Tuning a minibinder against a nitrite reductase subunit

The target is the small subunit of an NAD(P)H nitrite reductase from Paenibacillaceae, or possibly one domain of it. The site is a patch of strands and loops with a little helix, mixing hydrophobic, polar and acidic side chains.

Target sequence: MLDAGKPDEYPIGLGREVRAGSLSVAVFRASGGRWYALENKTPHAKGGSLAEAIVSGDYLYCPVRDLKIALGSGEVQAPDTGQVRTFDIRVEDNRVRISIPKQS

Starting minibinder, 93 residues: MIKFLKKLDKDSPADRKFINLIKFFIKQFKQRIGEELVPKFEKELDKKLQKYGKDNAFEVIKEVMKEFGIDDPELEADIKQNYDIFLELKKQE

Predicted starting complex, target first:
Amino acid sequence: MLDAGKPDEYPIGLGREVRAGSLSVAVFRASGGRWYALENKTPHAKGGSLAEAIVSGDYLYCPVRDLKIALGSGEVQAPDTGQVRTFDIRVEDNRVRISIPKQS
Amino acid sequence: MIKFLKKLDKDSPADRKFINLIKFFIKQFKQRIGEELVPKFEKELDKKLQKYGKDNAFEVIKEVMKEFGIDDPELEADIKQNYDIFLELKKQE
Repeated sequence: MLDAGKPDEYPIGLGREVRAGSLSVAVFRASGGRWYALENKTPHAKGGSLAEAIVSGDYLYCPVRDLKIALGSGEVQAPDTGQVRTFDIRVEDNRVRISIPKQS
Repeated sequence: MIKFLKKLDKDSPADRKFINLIKFFIKQFKQRIGEELVPKFEKELDKKLQKYGKDNAFEVIKEVMKEFGIDDPELEADIKQNYDIFLELKKQE
């Protein structure tokens, strides 16, 4: 489990980068007590940080390529295409914890 | 075209958040007013941002929404949420 700090560090709508080795994860707190973790990489070649995107409801708006991305699934919304990797996230013992798949 | 955004410092986290917020607002608002009004909307938004600055931009956005006859509480709430993040980032600079 990756530890991303305390819930109080995340105002609603704020995205934060949390690193796990070479993996960069964007963590978002949304309204309604919902939390999301996505790979901090836009789905297009131009790159850029997804953590700076605008949270609107259950979606991210990424202004670099004018993309709308569903927070829960990581799916880029029509008319565009693409997918962002998502990770399980939960708040437990006043800590934000993210499940990063480990192979053994 | 929003010329006001060209004045902002892209090395500032607060200014980057503000730029992203204005781009978000423009995208959402275009869907509500249709294409033929877009040039007038962008001109009016830029004029007000030039006059009142980023520290009054939430009031500017509300005024522009009203002027174009758009009453969208969900959009307004999304803007307010992200504008408050901008203000917080600015305090930290």

All structures and outcomes here are computed rather than measured, and real binding may differ.

The binder meets the site with helix 2, which faces target residues including E52, I54, Y61 and D66, and helix 5, which lies against target I54 to S56 and the loop around G13. Each mutant is made from, and compared with, the best design so far, called the template.

For the K17->Q/N20->Q mutant, predicted affinity declines. Both swaps are in helix 2. Binder Q20 still rests on target I54 and P63 but lacks N20's hydrogen bond to the E52 backbone, perhaps because its amide sits one carbon farther out. Q17 only grazes target I54, where K17 was packed. Either swap could be responsible.

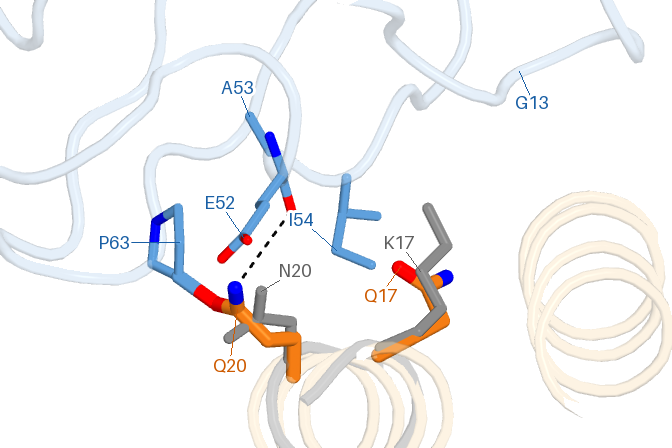
K17->Q/N20->Q near target E52, I54 and P63, with old side chains gray, new ones orange and target residues blue. In every panel, a dashed line is a polar contact in that particular model; the text counts only contacts that most of the models share.

With K6->L/K27->W, the binder is predicted to grip the target better. In helix 2, W27 gives up lysine's salt bridge to target D66 and lies against both D66 and Y61, whose aromatic ring plausibly suits the broad indole. Position 6, in helix 1, makes no lasting target contact either way. W27 is the likelier cause, though the swaps are not separated, and both enter the template.

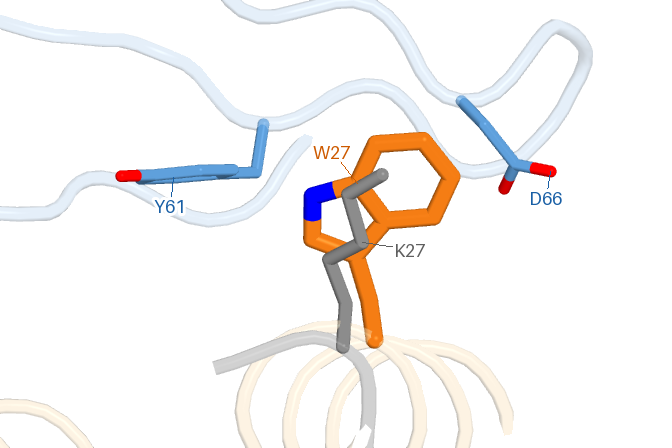
K27->W beside target Y61 and D66.

E42->S is likely a setback. Neither side chain at this helix 3 position engages the target, and although binder W27 picks up target L67, the contacts do not explain the loss.

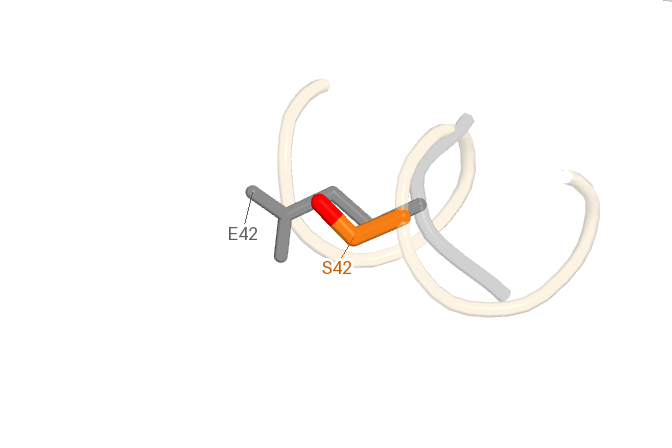
E42->S, with no target residue close enough to draw.

After W27->Y, the binder is expected to lose affinity relative to the template. Tyrosine keeps the packing against target Y61 but not against D66, suggesting that its smaller ring covers too little of this surface.

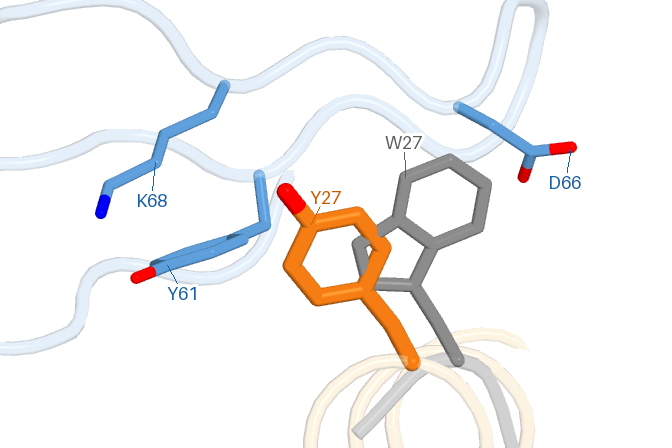
W27->Y beside target Y61, D66 and K68.

If I85->M is introduced, the prediction for binding is essentially no change. This helix 5 side chain stays on target L14 while trading G13 for P11, and binder L89 also settles onto L14. The loop seems to accept either hydrophobic shape. The template keeps I85.

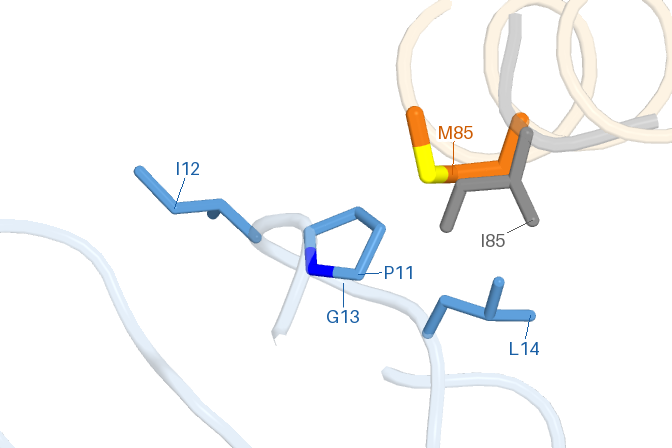
I85->M against target P11, I12, G13 and L14.

With the template as the baseline, D78->Q lowers predicted affinity. Like the aspartate, this helix 5 glutamine touches and hydrogen bonds to target S56. Over on helix 2, however, binder N20 loses its packing with target I54, and binder F24 with target S56. The longer, neutral side chain may keep its own partner while unsettling its neighbors.

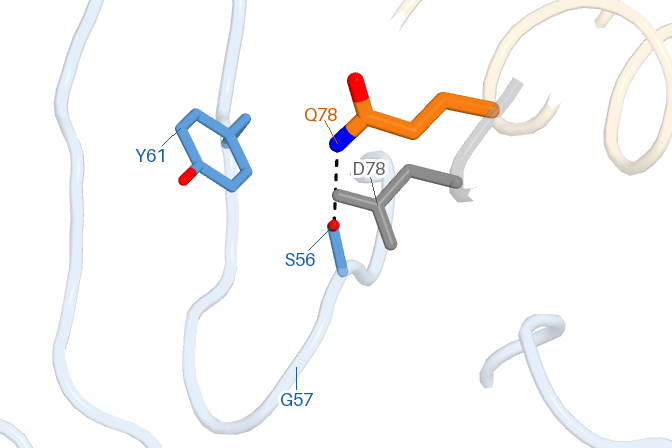
D78->Q near target S56, G57 and Y61.

For the F24->T/Q28->P mutant, predicted affinity falls steeply. The binder can no longer be placed reliably, so its new contacts are unknown. Threonine removes the ring that covered target I54, S56 and Y61. Binder Q28 had no lasting target contact, but proline there could disrupt helix 2, so either swap may do the damage.

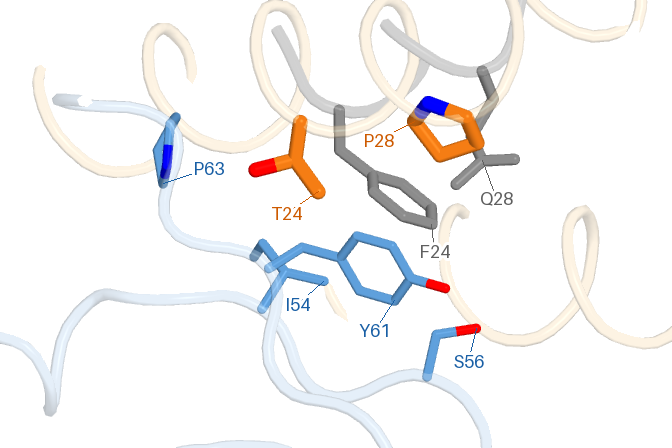
F24->T/Q28->P with target I54, S56, Y61 and P63.

With R16->A/N82->L, the modelled grip is far worse, and the binding position is again uncertain. Alanine cannot form the salt bridge from helix 2 to target E52. In helix 5, N82 lay against target I54 and hydrogen bonded to the V55 backbone, a bond that leucine's side chain cannot make. This mutant cannot tell us how much each swap costs.

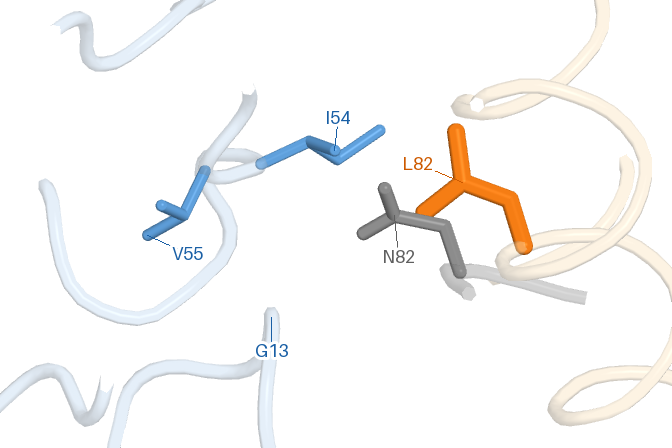
N82->L near target G13, I54 and V55.

R16->Q is likely a major setback. Glutamine still rests against target E52, but the salt bridge is gone, and new packing between binder W27 and target L67 does not compensate. Touching this glutamate is apparently not enough without an opposite charge.

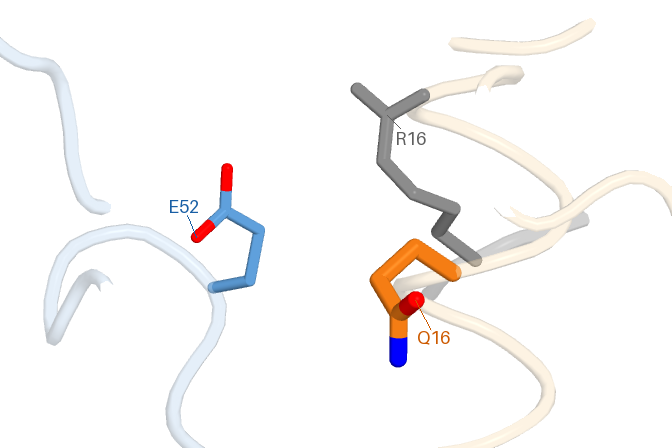
R16->Q beside target E52.

After R16->W, the binder is expected to show a large loss in affinity. No dependable bound arrangement emerges. Tryptophan offers bulk but no positive charge, which again fits the idea that target E52 needs a charged partner.

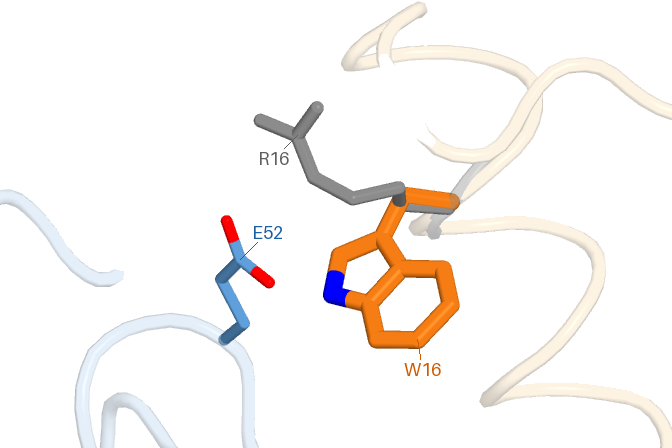
R16->W beside target E52, with the mutant laid onto the template's pose.

If I33->M is introduced, the computed verdict for binding is improvement. Neither residue at this helix 2 position stays in touch with the target, so the contacts offer no explanation. Flexible methionine might fit better within the binder itself, but that is a guess. M33 joins L6 and W27 in the template.

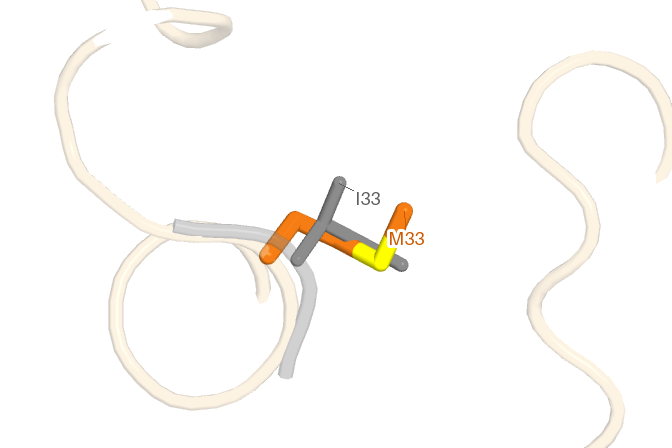
I33->M, with no target residue near enough to show.

Relative to the new template, W27->V sharply lowers predicted affinity. Tryptophan now lies across target K68 as well as Y61 and D66, and valine holds on to none of them. Binder K17 packs against target I54 again, but a short hydrophobic side chain at 27 seems to lack the necessary reach.

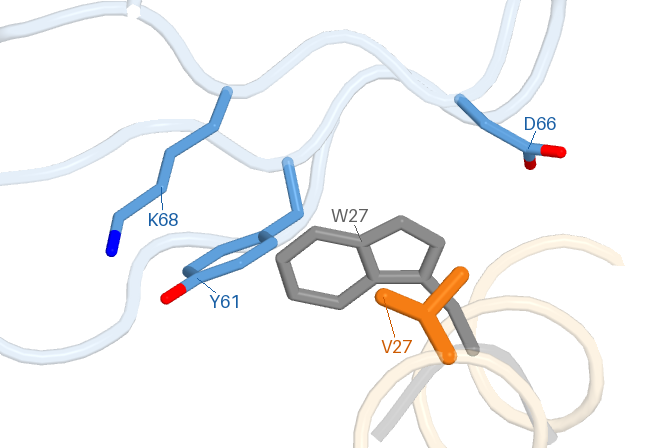
W27->V with target Y61, D66 and K68.

For the K17->Q/F24->K mutant, computed affinity drops heavily, and the binder finds no reliable placement. In the template, K17 only brushes the target, whereas F24 sits on target I54, S56 and Y61. Putting a charge on that largely hydrophobic patch is the likelier problem, though neither swap is tested alone.

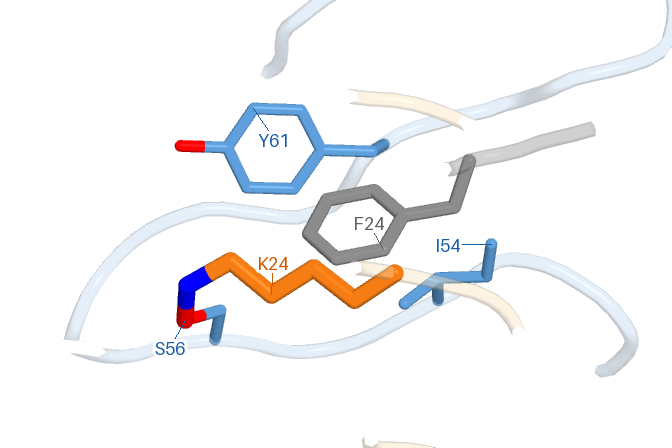
F24->K with target I54, S56 and Y61.

With F24->E, the binder is predicted to grip the target much worse. Glutamate keeps contact with target I54 and S56, even hydrogen bonding to the serine, but loses Y61, and the binder shifts. Binder P13 meets target P11, and binder R16 moves to target L14 and the G15 backbone. Target E52 loses both its salt bridge with R16 and its backbone bond with N20. The phenylalanine ring appears to help hold helix 2 in position.

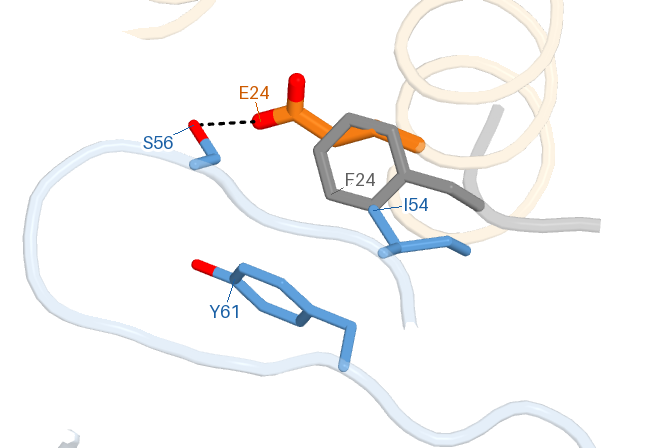
F24->E near target I54, S56 and Y61.

W27->F is likely a large setback. Phenylalanine retains target Y61 and D66 but misses K68, while binder K17 regains its packing on target I54. Together with tyrosine and valine, this suggests that being aromatic or hydrophobic is insufficient here, and that the indole's size and shape matter.

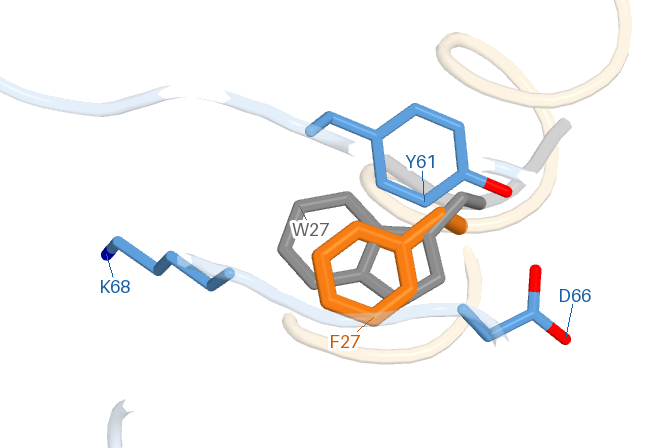
W27->F beside target Y61, D66 and K68.

After K17->H, the binder is expected to gain affinity over the template. Lysine skimmed target G13, E52, A53 and I54, and histidine only skims L14 and I54. In helix 5, binder L89 gains target L14 while binder Q81 loses target I12. A small resettling against that loop may help, though the contacts give no clear cause. H17 is kept.

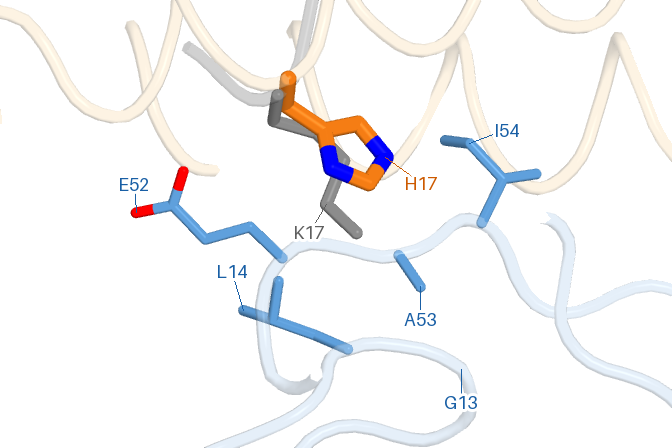
K17->H near target G13, L14, E52, A53 and I54.

The best design overall carries K6->L/K17->H/K27->W/I33->M. It is predicted to bind far better than the start, with a confidently modelled interface.

Final sequence: MIKFLLKLDKDSPADRHFINLIKFFIWQFKQRMGEELVPKFEKELDKKLQKYGKDNAFEVIKEVMKEFGIDDPELEADIKQNYDIFLELKKQE

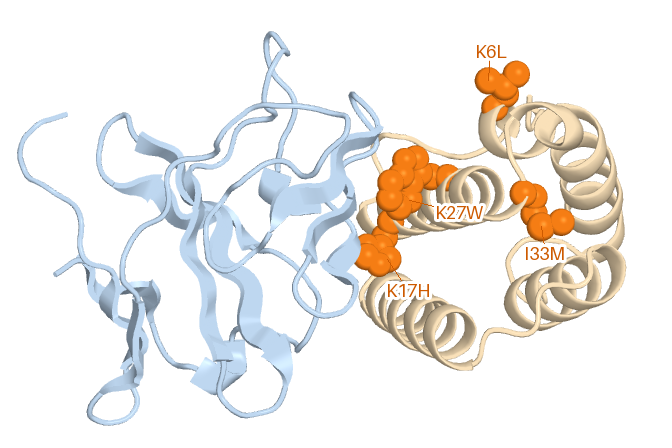
The whole final complex, with the target pale blue, the binder pale orange and side chains that differ from the start as orange spheres.

Against this target, the predictions favor an interface carried by binder helix 2: positively charged R16 for target E52, the short amide of N20 for the E52 backbone, the F24 ring over target I54, S56 and Y61, and a broad W27 across target Y61, D66 and K68. On helix 5, they prefer aspartate to glutamine at 78, opposite target S56, and accept isoleucine or methionine at 85, which joins L89 on target L14. Binder N82 bonds to the target's V55 backbone, although neither it nor N20 is tested alone. Histidine at 17 and methionine at 33 are favored despite little or no direct contact. The predictions argue against removing the charge at 16, putting a polar or charged residue at 24, or shrinking the tryptophan at 27, even to another aromatic.